Q: What surface does the binder cover on this target, a GFA family protein from Myxococcia?
Target: MVTGSCLCGGVAFEIDGRLSPIQYCHATRCRKATGSAFAAELVALASAFRWTRGETLVTTYEAPMLREPPIYRHSFCRVCGSSLPVALDGTDFVVLHAGALDGELETRPFRHIFVAQRAPWHTITDDMPQFEEHDAADKRLSRKRQR
Starting binder: QMTREEFTDELLFIPMAFYNQLRQILERSKGGKLSEKTREEIRRLTRSYRREKRRLLRRYRRQQQQ

This is the structural model for those sequences.
């Protein structure tokens, strides 16, 4: 089990289950949402996630969330602005930024995605795989109709 | 034969792949109102996500019955 919180401590949550590996997303949306060169993001099953404090402080930015189809959302603490986990309606997972997590993690970063949108002032210096948009394996969802 | 760890990793990979593809579609829309064509593309992606998850669950469940 891992815990997470916002900067001011007003919001807290738990994840009691496995975390995905961390991906570094260089998309403009990810950079703007975090104020960082990239977002260190991962997913967990919604069934493993719960708020433990301050859920009413969680604010979501985006045009009205459309249940069908799902769209991107960005959630944050309205007191301190810290990024917080977000669920897409009609799905069974949450997306979060690793910086919100407390303590040690068993999972590690494994790739860079959307490198085509990398900040012009940032140079990637590790040797993890880099994808202009995303891994070809991700495309198996969109290629299923061709089988 | 798929281990429990491998099953859990696959179960997490499917949503990650969905989210990345969704992000790509939304980046092409440049914000604002989504066209009906884009909404249909997202619906197809969402159906594919659900189908892949169901296939994984069925495969693992069958394995557990042996």
């Amino acid at each position: 089990m891992v815990t997470g919180s916002c900067l001011c401590g007003g919001v807290a949550f738990e994840i009691d289950g496995r975390l995905s590996p961390i991906q570094y997303c260089h998309a403009t949306r990810c950079r703007k949402a975090t104020g960082s060169a990239f977002a260190a993001e991962l997913v967990a099953l919604a069934s493993a996630f719960r708020w433990t404090r301050g859920e009413t402080l969680v604010t979501t930015y985006e045009a009205p969330m459309l249940r069908e189809p799902p769209i991107y959302r960005h959630s944050f603490c309205r007191v301190c602005g810290s990024s917080l986990p977000v669920a897409l309606d009609g799905t069974d997972f949450v997306v979060l930024h690793a910086g919100a997590l407390d303590g040690e993690l068993e999972t590690r970063p494994f790739r860079h995605i959307f490198v085509a949108q990398r900040a012009p002032w940032h140079t990637i210096t590790d040797d993890m795989p880099q994808f202009e948009e995303h891994d070809a394996a991700d495309k198996r969802l969109s290629r299923k109709r061709q089988r | 034969q798929m281990t429990r760890e491998e099953f859990t990793d696959e179960l997490l990979f499917i949503p990650m792949a969905f989210y990345n593809q969704l992000r790509q579609i939304l980046e092409r829309s440049k914000g604002g109102k989504l066209s009906e064509k884009t909404r249909e593309e997202i619906r197809r992606l969402t159906r594919s996500y659900r189908r892949e998850k169901r296939r994984l669950l069925r495969r693992y469940r069958r394995q557990q019955q042996q």

A: It covers hydrophobic strand residues, including the target's Val43, Leu45 and Phe93, and surrounding loops and short helices bearing charges such as Arg18 and Asp138. The binder's first helix makes most of the contacts, assisted by its second. All structures and outcomes here are model predictions, not experimental results.

Q: Each round alters the incumbent, the best binder so far. Tell me what p.Glu27Asp with p.Leu34Phe does to affinity.

A: Predicted affinity is about unchanged, so the incumbent stays. The shorter Asp27, in the first helix, keeps the salt bridge to target Arg29 and adds a hydrogen bond to Gln117. Phe34 reaches from the binder's loop to target Met65 and Leu66, but a few contacts elsewhere disappear.

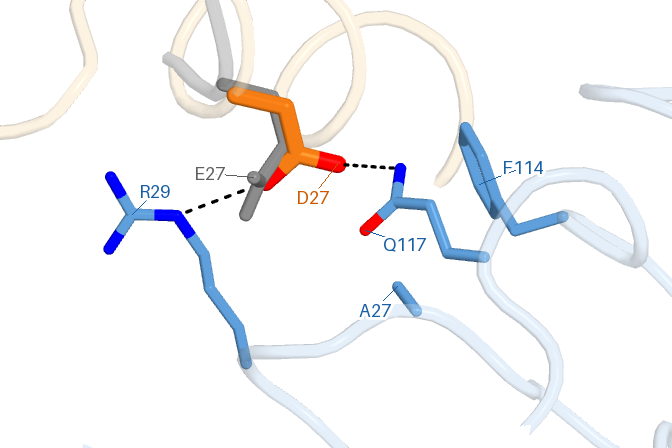
p.Glu27Asp near target Arg29 and Gln117, with the old side chain gray, the new one orange and target residues blue. Only one of the repeated predictions is pictured each time, with dashes for its possible hydrogen bonds; the text counts only contacts that most of the models share.

Q: Would you expect p.Ala17Ser with p.Arg23Met to loosen the hold?

A: No, the modelled hold is similar, and neither is kept. Ser17 loses alanine's contacts with target Asp138 and Leu141. Met23 gives up the salt bridge to target Glu41 and rests against Arg29 and Tyr72, suggesting that this bridge is dispensable.

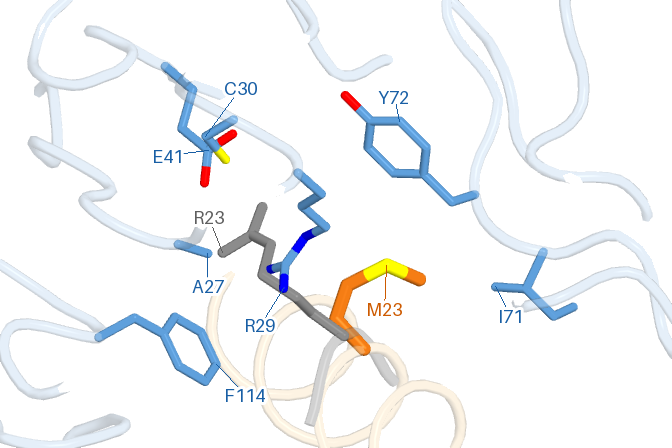
p.Arg23Met with target Arg29, Glu41 and Tyr72.

Q: I was wondering whether p.Phe13Tyr with p.Arg23Tyr makes a weaker binder.

A: Yes, weaker in the prediction, so both are dropped. Tyr13 adds hydrogen bonding to target Asp138. Tyr23 touches the same target residues as methionine did, but its rigid ring may fit less well: binder Tyr19 and Leu26 stop packing against target Tyr72.

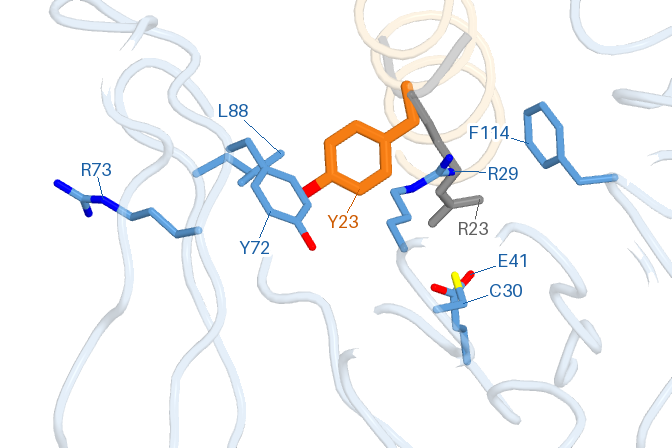
p.Arg23Tyr with target Arg29, Glu41 and Tyr72.

Q: Is the variant with p.Phe13Tyr and p.Ala17Ser a stronger binder?

A: No, it is predicted to bind about as well, and the incumbent stands. Both new hydroxyl-bearing residues hydrogen-bond to target Asp138, while position 13 loses contact with Ala137 and Arg140. Tyr13 being tolerated here casts suspicion on Tyr23 in the previous round.

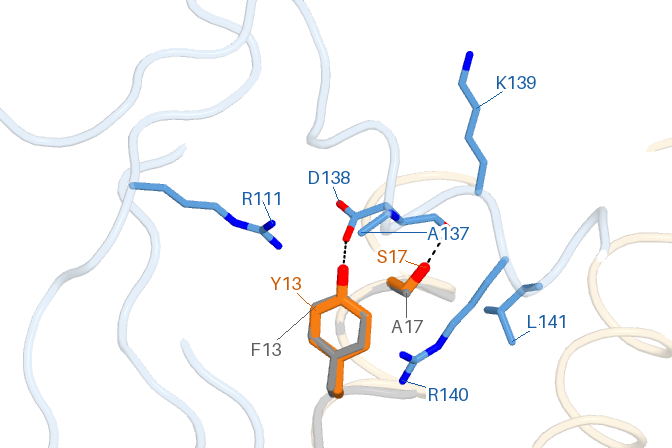
p.Phe13Tyr and p.Ala17Ser around target Ala137, Asp138 and Arg140.

Q: I need a binder at least as good as the incumbent. Does p.Leu22Met with p.Leu45Val clear that bar?

A: Yes, it is computed to match the incumbent, without replacing it. Met22 lets go of target Ile71, and the smaller Val45, in the second helix, no longer reaches target Leu141. Neither hydrophobic contact seems essential.

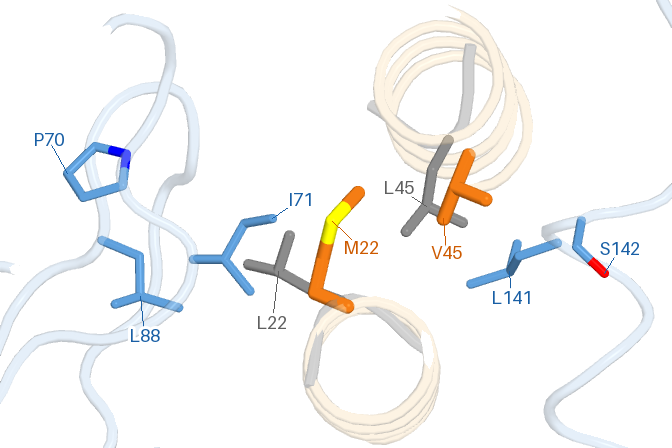
p.Leu22Met and p.Leu45Val with target Ile71 and Leu141.

Q: Tell me what p.Leu22Val with p.Arg51Gln does to affinity.

A: The prediction hardly moves, and neither is retained. Val22 also loses target Ile71, again at no apparent cost. Binder position 51 has no stable contact with either side chain.

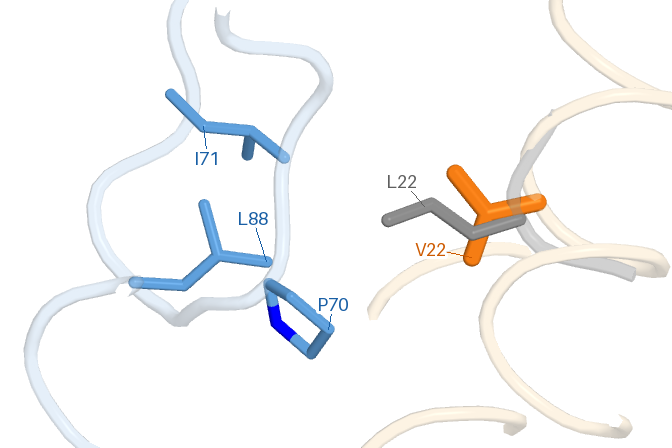
p.Leu22Val beside target Pro70, Ile71 and Leu88.

Q: Would you expect p.Glu27Thr with p.Leu45Trp to loosen the hold?

A: No, the expected hold is much the same, so the incumbent remains. The uncharged Thr27 forfeits the salt bridge to target Arg29, while the large Trp45 spans target Lys139 and Leu141. The effects may cancel, or both may be small.

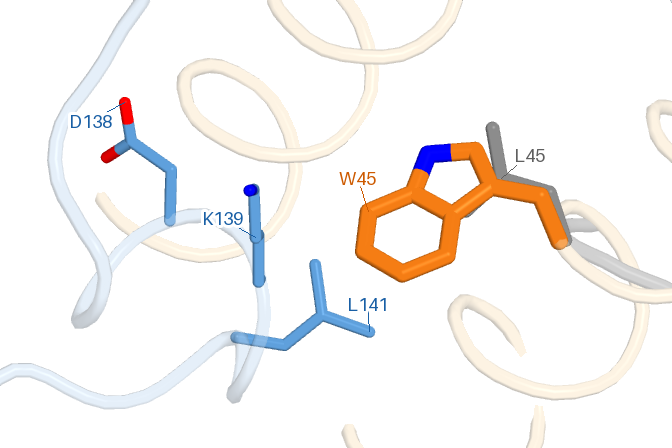
p.Leu45Trp with target Lys139 and Leu141.

Q: Might p.Pro15Gly with p.Asn20Ser make this a weaker binder?

A: Not weaker; predicted to be stronger, in fact, and it becomes the incumbent. Ser20 keeps the hydrogen bond to target Gln23 but loses Asp138 and His134. Gly15 only grazes target Phe93, which now meets binder Leu11 and Leu12 instead of Phe18 and Tyr19. Removing a mid-helix proline may let the helix settle differently, though neither substitution is tested alone.

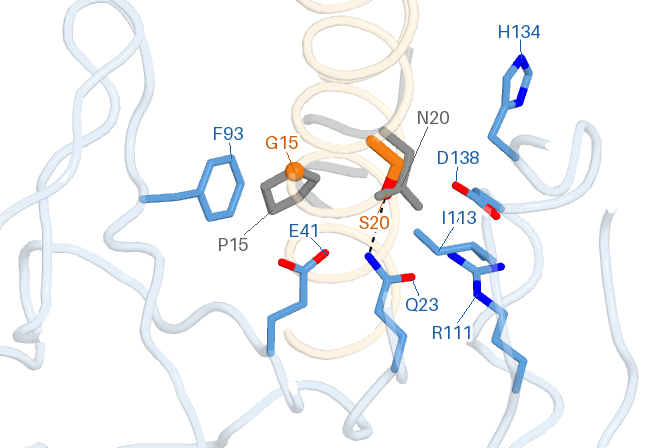
p.Asn20Ser and p.Pro15Gly with target Gln23, Phe93 and Asp138.

Q: Is the variant with p.Asp9Tyr and p.Arg39Phe stronger?

A: No, it is predicted to be far weaker and is discarded. Tyr9, early in the first helix, lies against target Arg18 but cannot form aspartate's salt bridge. Phe39 touches target Leu66 as the arginine did, making the lost charge pair the likelier cause.

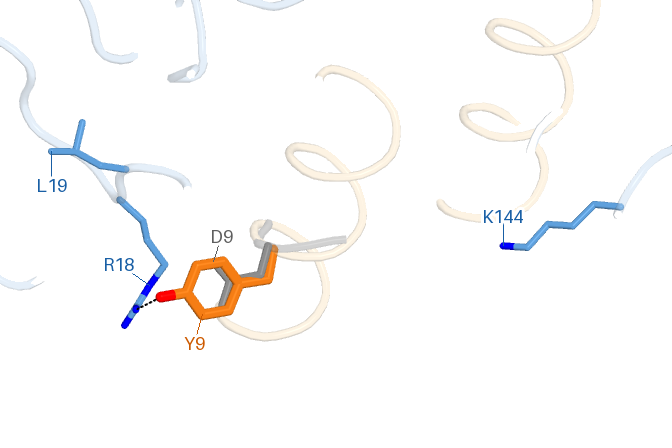
p.Asp9Tyr beside target Arg18.

Q: Does p.Asp9Arg with p.Ser20Ile at least equal the incumbent?

A: No, its predicted binding falls far short, and both go. Arg9 puts a positive charge beside target Arg18, where it should be repelled. Ile20 trades a hydrogen bond to target Gln23 for greasy contact with Gln23, Ile113, Phe114 and His134. Either could hurt.

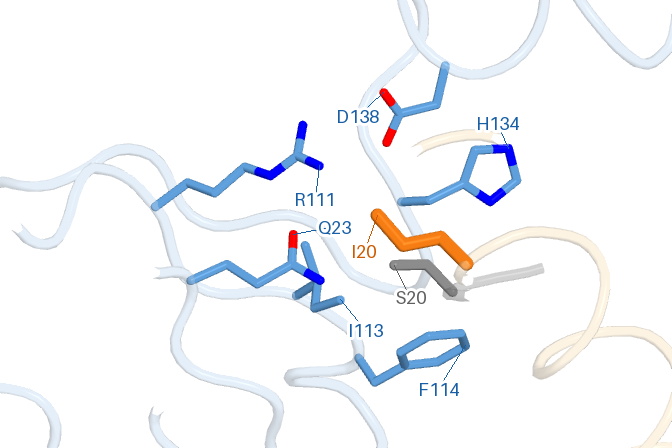
p.Ser20Ile among target Gln23, Ile113, Phe114 and His134.

Q: Tell me what p.Glu6Asp with p.Arg23Lys does to affinity.

A: Computed affinity stays about level, and the incumbent holds. Lys23, still positive, preserves the bridge to target Glu41 and contact with Phe114, while losing Cys25 and Cys30. Neither acid at binder position 6 steadily engages the target.

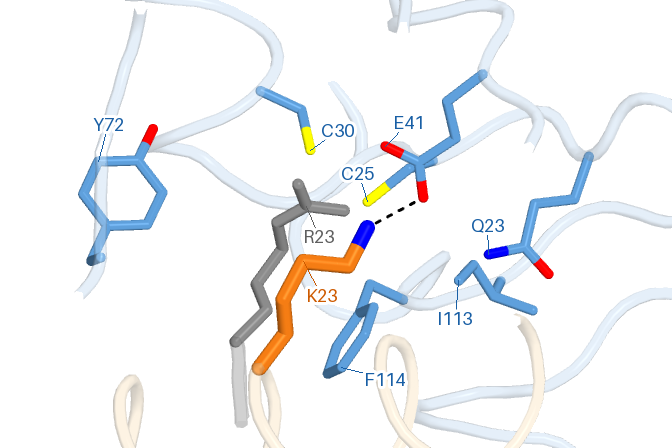
p.Arg23Lys with target Cys25, Cys30, Glu41 and Phe114.

Q: Would you expect p.Phe13Trp with p.Lys53Arg to loosen the hold?

A: No, the predicted hold is roughly unchanged, so neither is adopted. The larger ring at position 13 swaps target Asp138, Arg140 and Leu141 for Phe110, Ser142 and Arg143. Arg53, in the second helix, maintains the salt bridge to target Asp92.

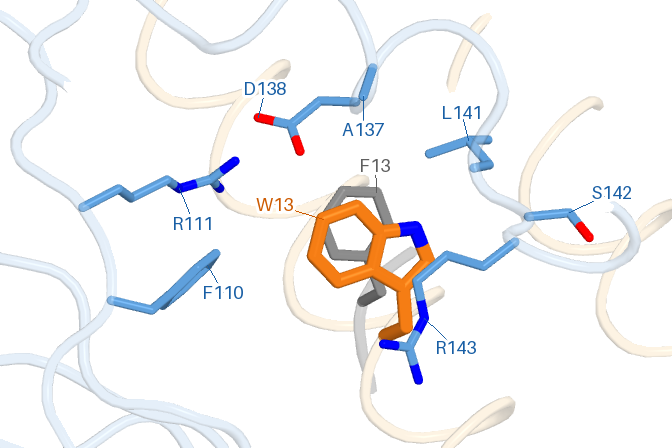
p.Phe13Trp with target Phe110, Ser142 and Arg143.

Q: I was wondering whether p.Arg23Gln with p.Arg39Ile weakens binding.

A: Not weaker, just about equivalent in the model, and the incumbent stays. Binder Gln23 replaces the bridge to target Glu41 with a hydrogen bond, another sign that the charge is optional. Ile39 loses target Leu66 without evident penalty.

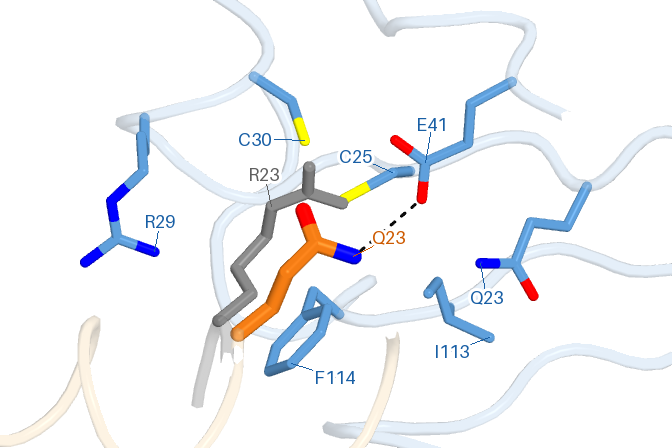
p.Arg23Gln with target Arg29, Glu41 and Phe114.

Q: Is the variant with p.Phe13Trp and p.Met16Leu stronger?

A: Yes, it is predicted to be stronger, and both carry forward. Trp13 again meets target Phe110, Ser142 and Arg143. The branched Leu16 keeps target Gln23 and Phe110 and adds Val43, plausibly filling that hydrophobic patch better. Since Trp13 brought no gain alongside Arg53, Leu16 or the combination probably matters.

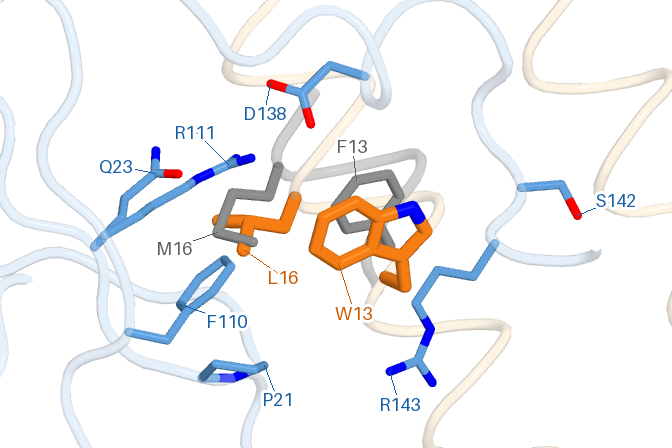
p.Met16Leu and p.Phe13Trp with target Gln23, Phe110 and Arg143.

Q: I need to match the new incumbent. Does p.Leu16Ser with p.Arg23Tyr manage that?

A: No, modelled binding is much weaker, and the pair is rejected. The small, polar Ser16 loses target Phe110 and scarcely reaches Gln23 and Val43. Tyr23 exchanges target Glu41, Phe114 and both cysteines for Tyr72. Lost packing and an awkward ring may both contribute.

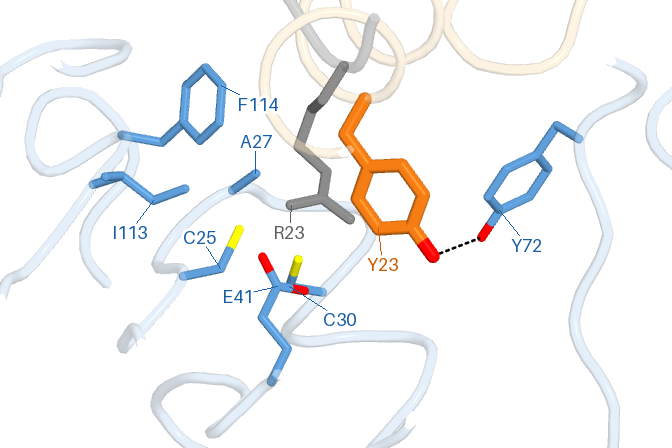
p.Arg23Tyr with target Glu41, Tyr72 and Phe114.

Q: Tell me what p.Glu6Asp with p.Arg50His does to affinity.

A: It raises predicted affinity, giving a new incumbent. Asp6 has no stable target contact, and His50, like the arginine, merely brushes target Gly90. Binder Glu5 gains a salt bridge to target Arg18, but the substituted residues' own contacts do not explain the improvement.

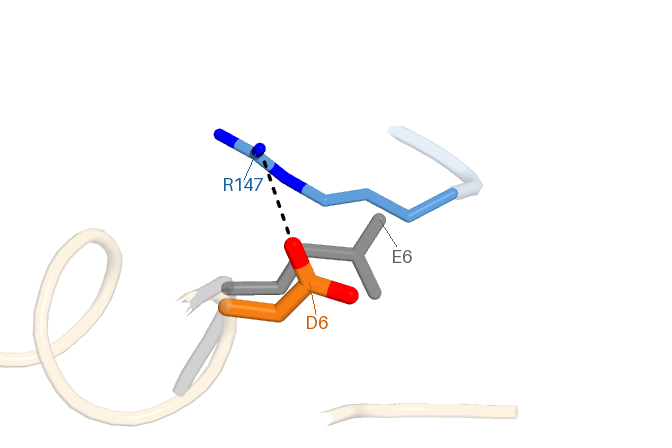
p.Glu6Asp with target Arg147.

Q: Would you expect p.Leu34Lys with p.Lys53Tyr to loosen the hold?

A: Yes, it loosens in the prediction, and neither is kept. Tyr53 cannot pair with the charge of target Asp92, as lysine and arginine could. Lys34 brings a charge to the hydrophobic target Met65 and Leu66, so the blame may be shared.

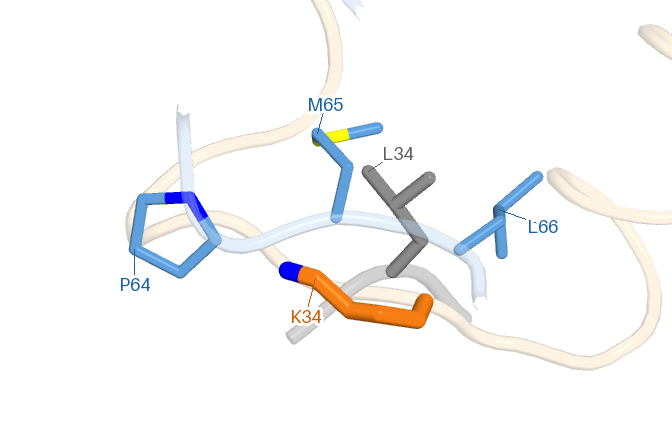
p.Leu34Lys beside target Met65 and Leu66.

Q: Might p.Asp9Val with p.Leu11Lys make a weaker binder?

A: Yes, a weaker one by prediction, so the incumbent stands. Val9 gives up the bridge to target Arg18. Lys11 still touches target Leu45 but loses Phe93, on a patch that should suit leucine better than a charge.

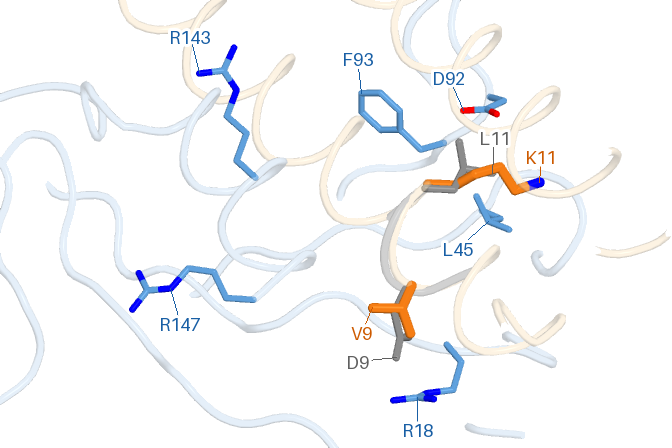
p.Leu11Lys and p.Asp9Val with target Arg18, Leu45 and Phe93.

Q: Which design is best overall?

A: The one carrying p.Glu6Asp, p.Phe13Trp, p.Pro15Gly, p.Met16Leu, p.Asn20Ser and p.Arg50His. It is predicted to bind far better than the start, with a confidently modelled interface.
Final binder: QMTREDFTDELLWIGLAFYSQLRQILERSKGGKLSEKTREEIRRLTRSYHREKRRLLRRYRRQQQQ

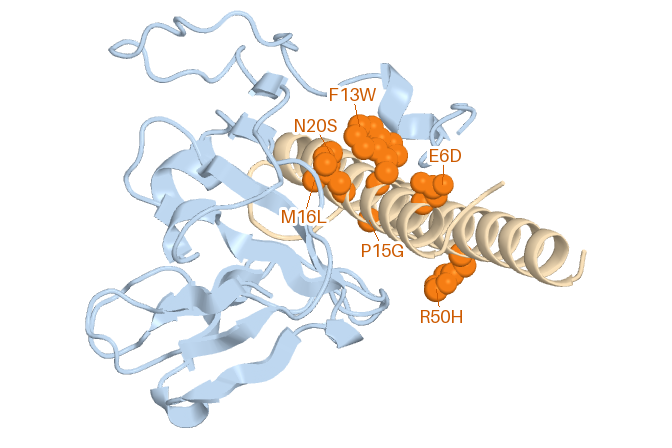
The final complex, with the target pale blue, the binder pale orange and side chains that differ from the start as orange spheres.

Q: What does this target want from a binder?

A: The predictions favor a first helix with hydrophobic Leu11, Leu12 and Leu16 over the target's Val43, Leu45 and Phe93, and an aromatic residue at 13. Glycine at 15 with a small hydrogen-bonding serine at 20 does better than proline with asparagine. At the edges, they favor acids at binder positions 5 and 9 facing target Arg18, and a positive residue at 53 facing target Asp92. Binder positions 22, 27 and 45 appear tolerant, and 23 accepts several flexible side chains.

Because substitutions come in pairs, the warnings are inferences. Every variant lacking Asp9 or carrying Tyr23 is predicted to be weaker. The predictions also argue against serine at 16, isoleucine at 20, tyrosine at 53 and lysine at 11 or 34.